The starting design is a nanobody set against a Flavobacteriales protein that contains a secretion system C-terminal sorting domain. All structures and binding outcomes here are computed, not measured.

Target: MDSSEIDLRISPNPANDYINVEVDFKSQPSEIVLISERGYIYFKKDISSIRSSQEFTVDISTVPAGKYLVTVVNGKTYTTPQKLVVVR

Starting nanobody: QVQLQESGGGLVQAGGSLRLSCAASGTISPPNIMGWYRQAPGKEREFVATIFSKGDTNYADSVKGRFTISRDNAKNTVYLQMNSLKPEDTAVYYCAVRDLRGGRSGDSYAYWGQGTQVTVSS

Computed backbone of the complex, before any changes:
């Protein structure tokens, strides 16, 4: 993408213990970040080992039920945040 | 390393408007989240609005449709336009910046301002 934006797709939504993530990378990703709707950064996970164009799974079993924004950070940019509902 | 200064608070009658500003000094590199929070006497600090460095926004339900958050990245400044103010909006308003690049989770990356008083009279 010429704007340095990276597409992010997540499923399932709502989710329980895991999400599958697809990110169209133009450069090496660094982290996936879950942020509460209130702006609290719930956790970050290093995904710098993920190869471009691969779908991968993120374990969210420690994340409380609630509404979140999910984004991938890549150097100086991030993907458009995607809403996620975690159910328990 | 980053200092935040809020301004624009004051006394206003119900139904009125105010615009808050929060200027950051020091270096703030994208990607980041800037936001507004408020605390009324005897209450816990509550979320008002956030804006990501590329402009994505989120609002508390109590302010949707009345408040608009915006930012000017060249000036490292976040704004809160508050319209249709109600006495229930009376609080000290704080701005915060959260770094999205690497490092650790939680509020340990947040920088907070000193707050600006907003008082809405009926």
């Amino acid at each position: 993408m010429d704007s340095s934006e990276i597409d992010l797709r997540i499923s399932p939504n709502p989710a329980n213990d895991y999400i599958n993530v697809e990110v169209d990378f133009k450069s090496q990703p660094s982290e996936i970040v879950l942020i509460s709707e209130r702006g609290y950064i719930y956790f970050k996970k290093d995904i710098s080992s993920i190869r471009s164009s691969q779908e991968f799974t993120v374990d969210i079993s420690t994340v409380p039920a609630g509404k979140y924004l999910v984004t991938v950070v890549n150097g100086k940019t991030y993907t458009t945040p995607q809403k996620l509902v975690v159910v328990r | 390393q980053v200092q935040l200064q809020e301004s624009g608070g004051g006394l206003v009658q119900a139904g009125g408007s105010l615009r808050l500003s929060c200027a950051a000094s020091g270096t703030i590199s994208p990607p980041n989240i800037m936001g507004w929070y408020r605390q009324a006497p005897g209450k816990e600090r509550e979320f008002v609005a956030t804006i990501f460095s590329k402009g994505d926004t989120n609002y508390a339900d109590s302010v949707k449709g009345r408040f608009t958050i915006s930012r000017d990245n060249a000036k490292n400044t976040v704004y809160l336009q508050m319209n249709s103010l109600k006495p229930e909006d009376t609080a000290v308003y704080y701005c915060a910046v959260r770094d999205l690049r690497g490092g650790r989770s939680g509020d340990s990356y947040a920088y907070w301002g000193q707050g600006t008083q907003v008082t809405v009279s009926s």

Numbering runs sequentially along each chain, not by an antibody scheme, and every mutation is in the binder. CDR1 and CDR2 gather around the target's Tyr78, the framework meets its Arg38 loop, and CDR3 runs along its Gly39 to Lys44 stretch. This is the first working design, against which a step is judged.

Is the interaction likely to be reinforced by Leu100Pro/Asp107Gly? In CDR3, Leu100's backbone hydrogen-bonds to target Lys44, and Asp107 rests against target Tyr40. No, it is likely undermined severely, and no reliable pose emerges. Proline may distort the loop while glycine loosens it.

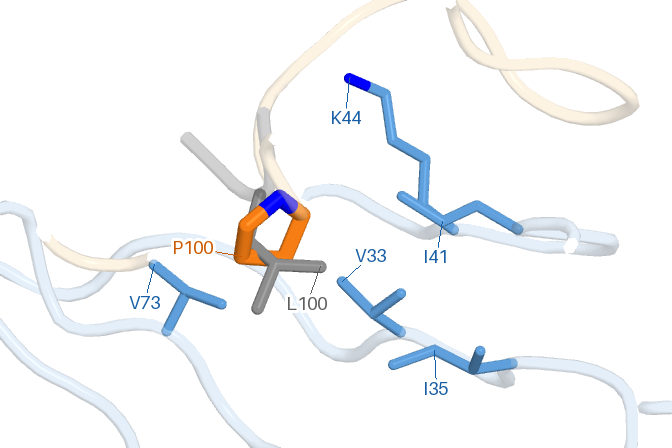
Leu100Pro near target Ile41 and Lys44, with the old side chain gray, the new one orange and the target blue. The close-ups each come from a single predicted structure, whose polar contacts are dashed; a bond that most other predictions lack is treated as absent in the text.

Does Asn58Lys/Ser105Phe compromise binding? Asn58 in CDR2 grazes target Glu37 and Leu69, while Ser105 in CDR3 hydrogen-bonds to the backbone of target Lys44. Yes, predicted binding is badly compromised. The complex is too uncertain to show which larger side chain is responsible.

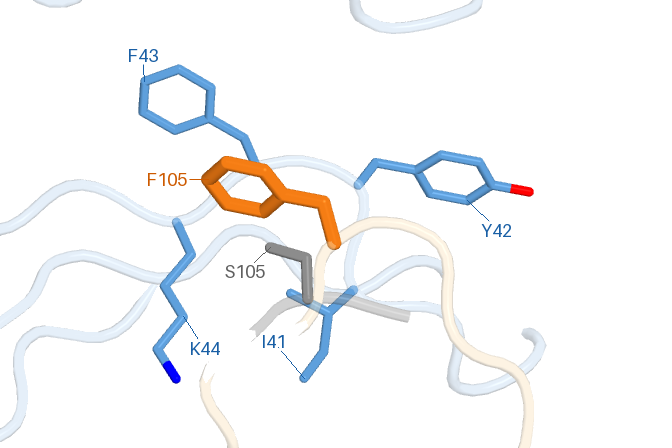
Ser105Phe beside target Ile41 to Lys44.

What is the binding consequence of Asp99Trp/Gly106Trp? Asp99 skims target Ile41 and Lys44, and Gly106 shares a backbone hydrogen bond with that Ile41. Predicted binding is reduced. Trp99 finds no lasting contact, and Trp106 leans on target Lys44 without the backbone bond. Glycine may allow a close approach that tryptophan obstructs.

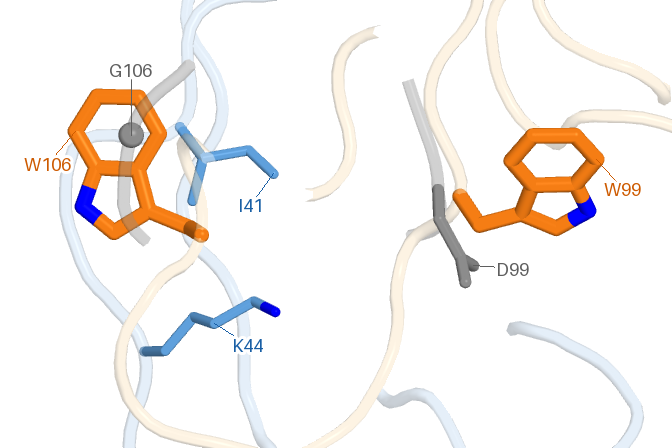
Asp99Trp/Gly106Trp near target Ile41 and Lys44, with the old binder overlaid on the new pose.

Does Leu100Tyr/Gly102Ala strengthen, weaken or preserve binding? Both original residues hydrogen-bond to target Lys44 through their backbones. It weakens binding, by this estimate, and leaves no dependable pose. Added bulk could disturb the turn that presents those backbone groups.

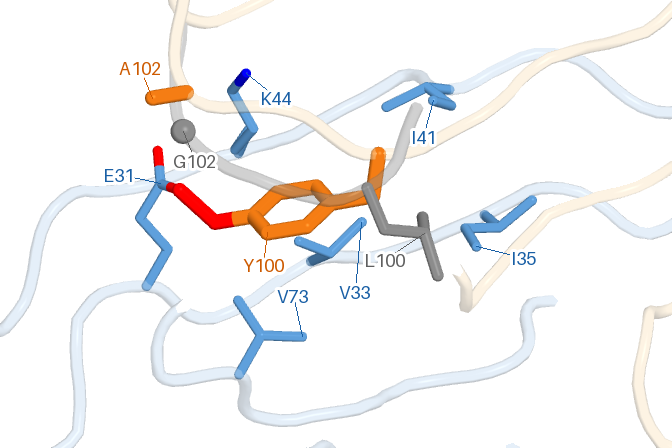
Leu100Tyr/Gly102Ala with target Val33, Ile41, Lys44 and Val73.

Is Lys54Gly/Ser105Pro likely to reinforce the interaction? Lys54 in CDR2 hydrogen-bonds to target Thr77 and Tyr78 and lies against the latter, while Ser105 bonds to the target's Lys44 backbone. No, it is likely left much as is. Gly54 keeps a backbone bond to target Tyr78, and Pro105 settles against target Phe43 and Lys44, perhaps offsetting the lost contacts. The working design stays unchanged.

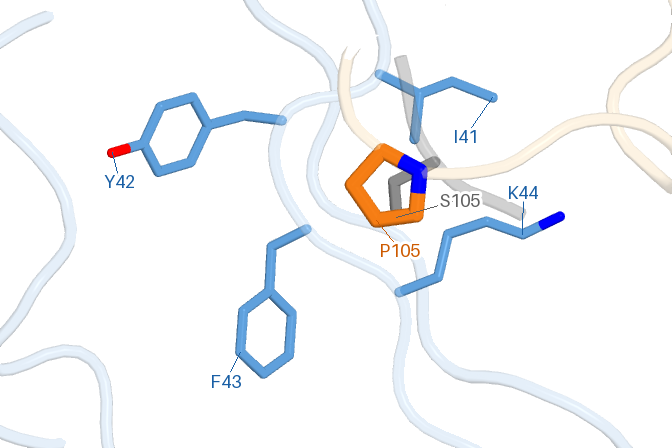
Ser105Pro alongside target Phe43 and Lys44.

Is binding compromised by Asp56Tyr/Gly103Leu? Asp56 in CDR2 hydrogen-bonds to target Tyr78 and touches Pro81, whereas Gly103 only brushes target Lys44. Yes, modelled binding is compromised, and the binder's placement becomes uncertain. Either replacement might crowd a spot suited to a small residue.

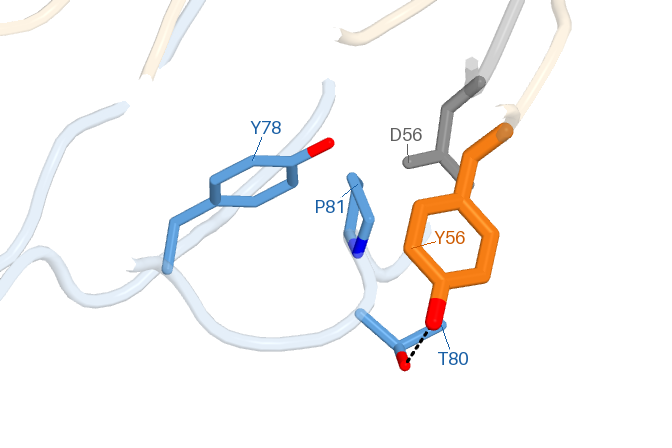
Asp56Tyr by target Tyr78, Thr80 and Pro81.

What does Pro31Asp/Gly102Arg mean for binding? Pro31 in CDR1 nestles against target Val73, Lys76 and Tyr78, and Gly102's backbone bonds to target Lys44. Predicted binding is essentially unaltered, and the pair is not kept. Asp31 retains only target Tyr78, Arg102 hardly engages, and binder Asp56 and Gly106 lose their hydrogen bonds. New bonds from binder Ser53 and Arg101 may compensate.

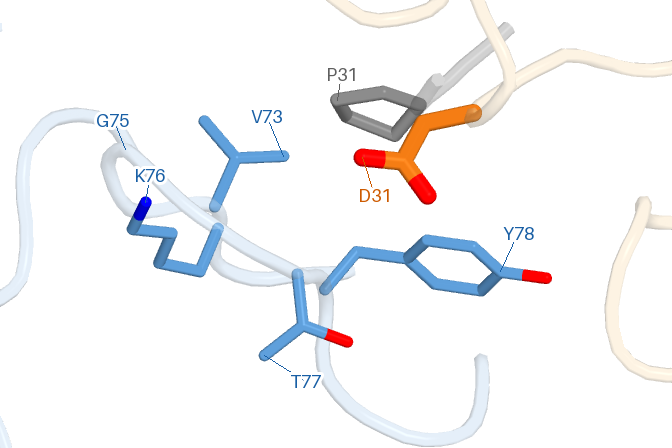
Pro31Asp among target Val73, Lys76 and Tyr78.

Would Thr50Phe/Arg104Tyr strengthen, weaken or preserve binding? Thr50 in CDR2 just reaches target Glu37, and Arg104 in CDR3 just reaches target Lys44. It strengthens binding, by this estimate, and becomes the working design. Phe50 covers target Arg38, Gly39 and Leu69, and binder Asn58 gains a bond to the target's Glu37 backbone. Tyr104 only grazes target Ile41, and binder Leu100 and Ser105 release target Lys44. The phenyl ring plausibly fills a gap, though neither mutation is tested alone.

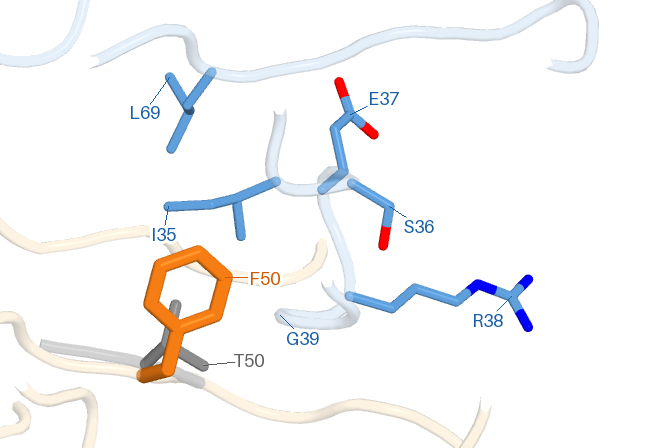
Thr50Phe facing target Arg38, Gly39 and Leu69.

Is the interaction likely reinforced by Phe52Ile/Ser53Ile? Phe52 in CDR2 sits among target Ile35, Leu69, Tyr78 and Pro81, while Ser53 skims that Tyr78. No, it is likely undermined. Ile52 holds only target Tyr78, and Ile53 touches target Met1 and Tyr78. Isoleucine seems too short to span this hydrophobic patch.

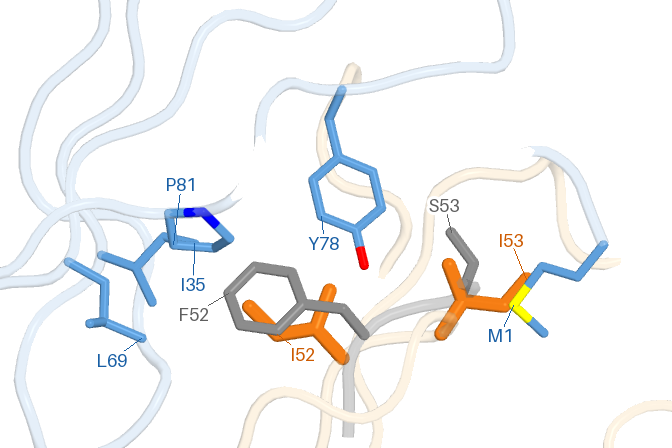
Phe52Ile/Ser53Ile with target Met1, Ile35, Leu69, Tyr78 and Pro81.

Does Phe52Tyr/Ser105Leu compromise binding? Phe52 occupies that same patch, and Ser105 now has no stable partner. Yes, computed binding is compromised. Tyr52 loses target Leu69, binder Ile33 slips off target Ile35, and Leu105 contacts nothing steadily. The added hydroxyl may fit poorly in such nonpolar surroundings.

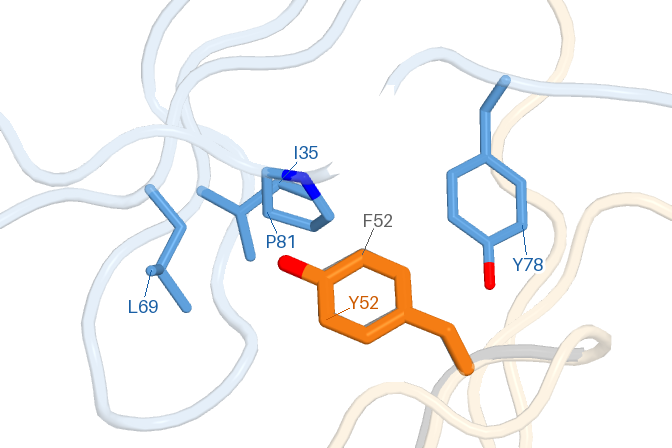
Phe52Tyr amid target Ile35, Leu69, Tyr78 and Pro81.

What is the consequence of Phe50Trp/Leu100Met? Phe50 lies on target Arg38, Gly39 and Leu69, while Leu100 lightly touches several target residues, including Val33 and Val73. Predicted binding is reduced. Yet Trp50 adds target Ile35 to its partners, and Met100 presses on target Val73 and Tyr78, so the contacts do not explain the decline.

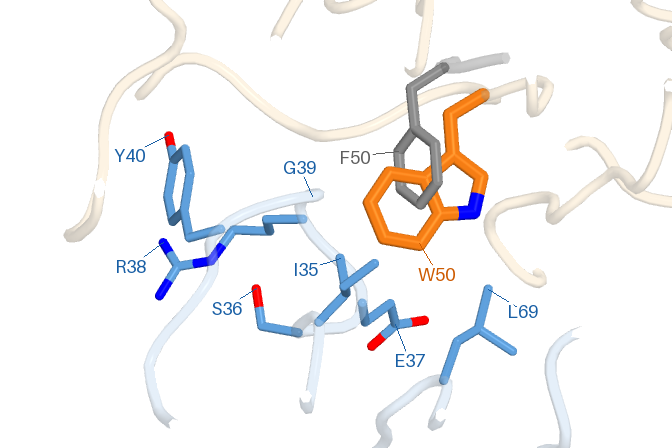
Phe50Trp near target Ile35, Arg38, Gly39 and Leu69.

Does Phe50Gly/Phe52Tyr strengthen, weaken or preserve binding? The two rings cover adjoining surfaces and meet at target Leu69. It weakens binding greatly, by this estimate, with no trustworthy pose. The drop exceeds that of the earlier Phe52Tyr pair, suggesting that removing the ring at position 50 is costly.

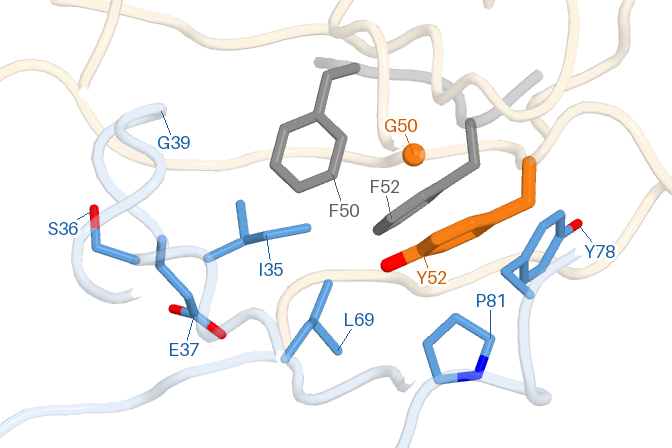
Phe50Gly/Phe52Tyr around target Ile35, Leu69 and Tyr78.

Is Tyr104Leu/Ser105Val likely to reinforce the interaction? Tyr104 brushes target Ile41, and Ser105 has no lasting contact. No, it is likely left about as is, and the working design stands. Leu104 loses touch while Val105 lies along target Tyr42, Phe43 and Lys44. As with proline, a compact side chain seems tolerated at 105.

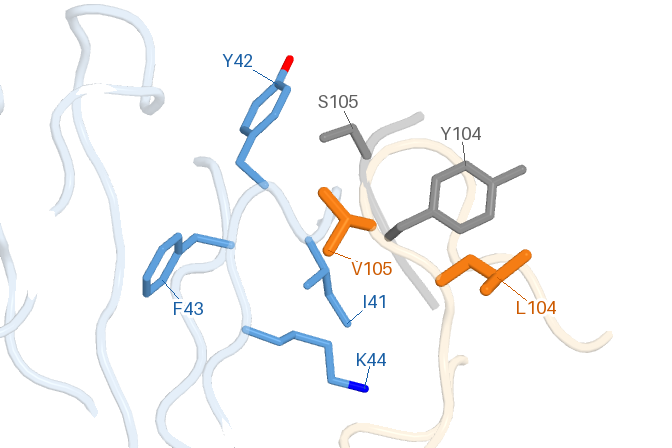
Tyr104Leu/Ser105Val beside target Ile41 to Lys44.

Is binding compromised by Ser29Glu/Asp99Phe? Ser29 in CDR1 has no regular contact, and Asp99 grazes target Ile41. It isn't; predicted binding is strengthened, and both mutations join the working design. Glu29 gains no firm partner, but the backbones of Phe99 and binder Leu100 now bond to target Lys44. The benefit may come from loop shape. Since tryptophan at 99 appeared in a weaker pair, an aromatic ring alone is no guarantee.

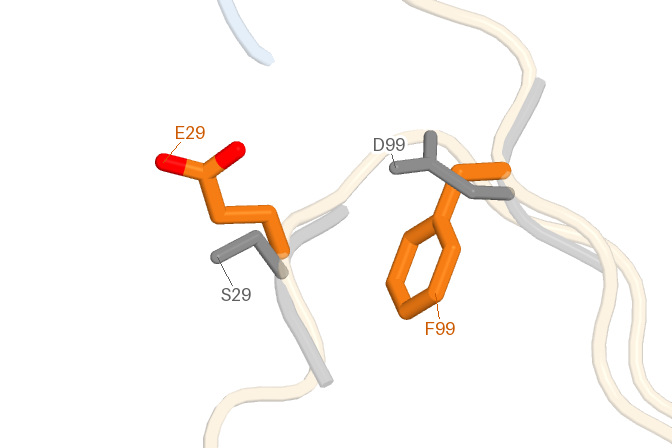
Ser29Glu/Asp99Phe, with no target residue close enough to be drawn.

What does Arg98Thr/Gly103His do to binding? Arg98 in CDR3 hydrogen-bonds to the target's Gly39 backbone and rests on Gly39 and Tyr40, while Gly103 skims target Lys44. Predicted binding is enhanced, and this becomes the working design. Both new residues touch the target only lightly. However, binder Leu100 settles onto target Val73 and Tyr78, and binder Tyr104's backbone bonds to target Lys44. Removing the long arginine may let CDR3 seat better.

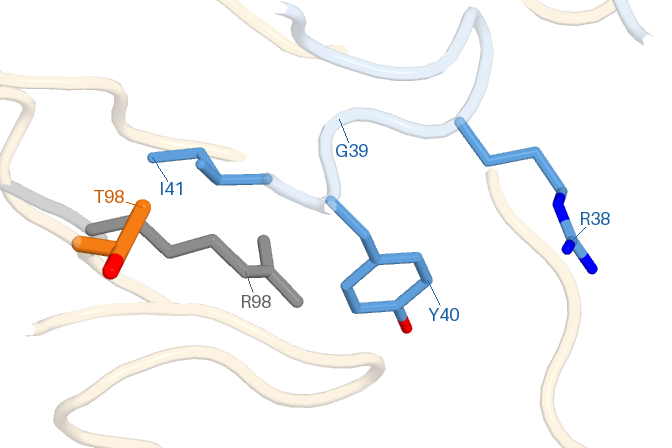
Arg98Thr near target Arg38 to Ile41.

Would Glu29Trp/Gly106Asn strengthen, weaken or preserve binding? Glu29 at most brushes target Lys76, and Gly106 pairs backbone to backbone with target Ile41. It weakens binding sharply, by this estimate. Trp29 lies on target Lys76, which binder Pro30 and Pro31 both lose, and Asn106 drops the backbone bond. Displacement of CDR1 and loss of the glycine could each contribute.

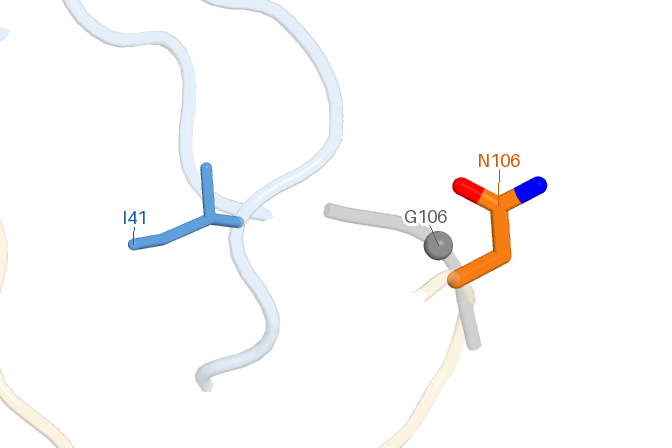
Gly106Asn next to target Ile41.

The best design overall carries Ser29Glu/Thr50Phe/Arg98Thr/Asp99Phe/Gly103His/Arg104Tyr. It is predicted to bind far better than the start, with a confidently modelled interface.

Final nanobody: QVQLQESGGGLVQAGGSLRLSCAASGTIEPPNIMGWYRQAPGKEREFVAFIFSKGDTNYADSVKGRFTISRDNAKNTVYLQMNSLKPEDTAVYYCAVTFLRGHYSGDSYAYWGQGTQVTVSS

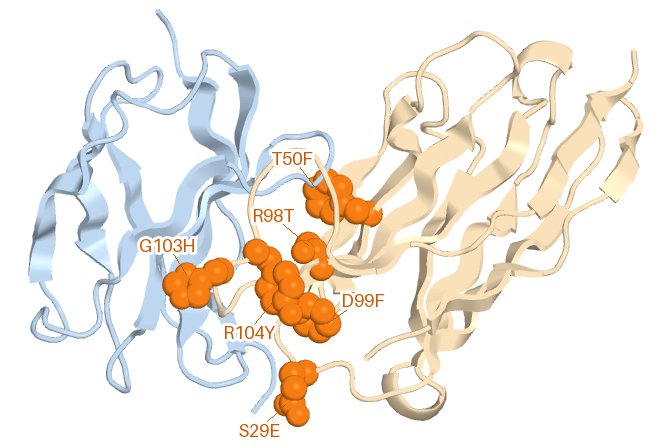
The final complex, with the target pale blue, the binder pale orange and the mutated side chains as orange spheres.

Because the mutations come in pairs, lessons about single positions remain inferences. The predictions favor phenylalanine at binder positions 50 and 52, covering the target's hydrophobic surface around Ile35, Leu69 and Tyr78. Binder Pro31, Lys54 and Asp56 surround that Tyr78, although Pro31 and Lys54 appear replaceable.

In CDR3, they favor a loop that offers backbone hydrogen bonds to target Lys44 and Ile41. That loop has a short residue at 98, phenylalanine at 99, leucine at 100 reaching target Val73 and Tyr78, a compact residue at 105 and glycine at 106. They argue against resizing the two CDR2 rings or adding a hydroxyl at 52, replacing Leu100 or Gly106, and placing bulky groups at 29, 56 or 105.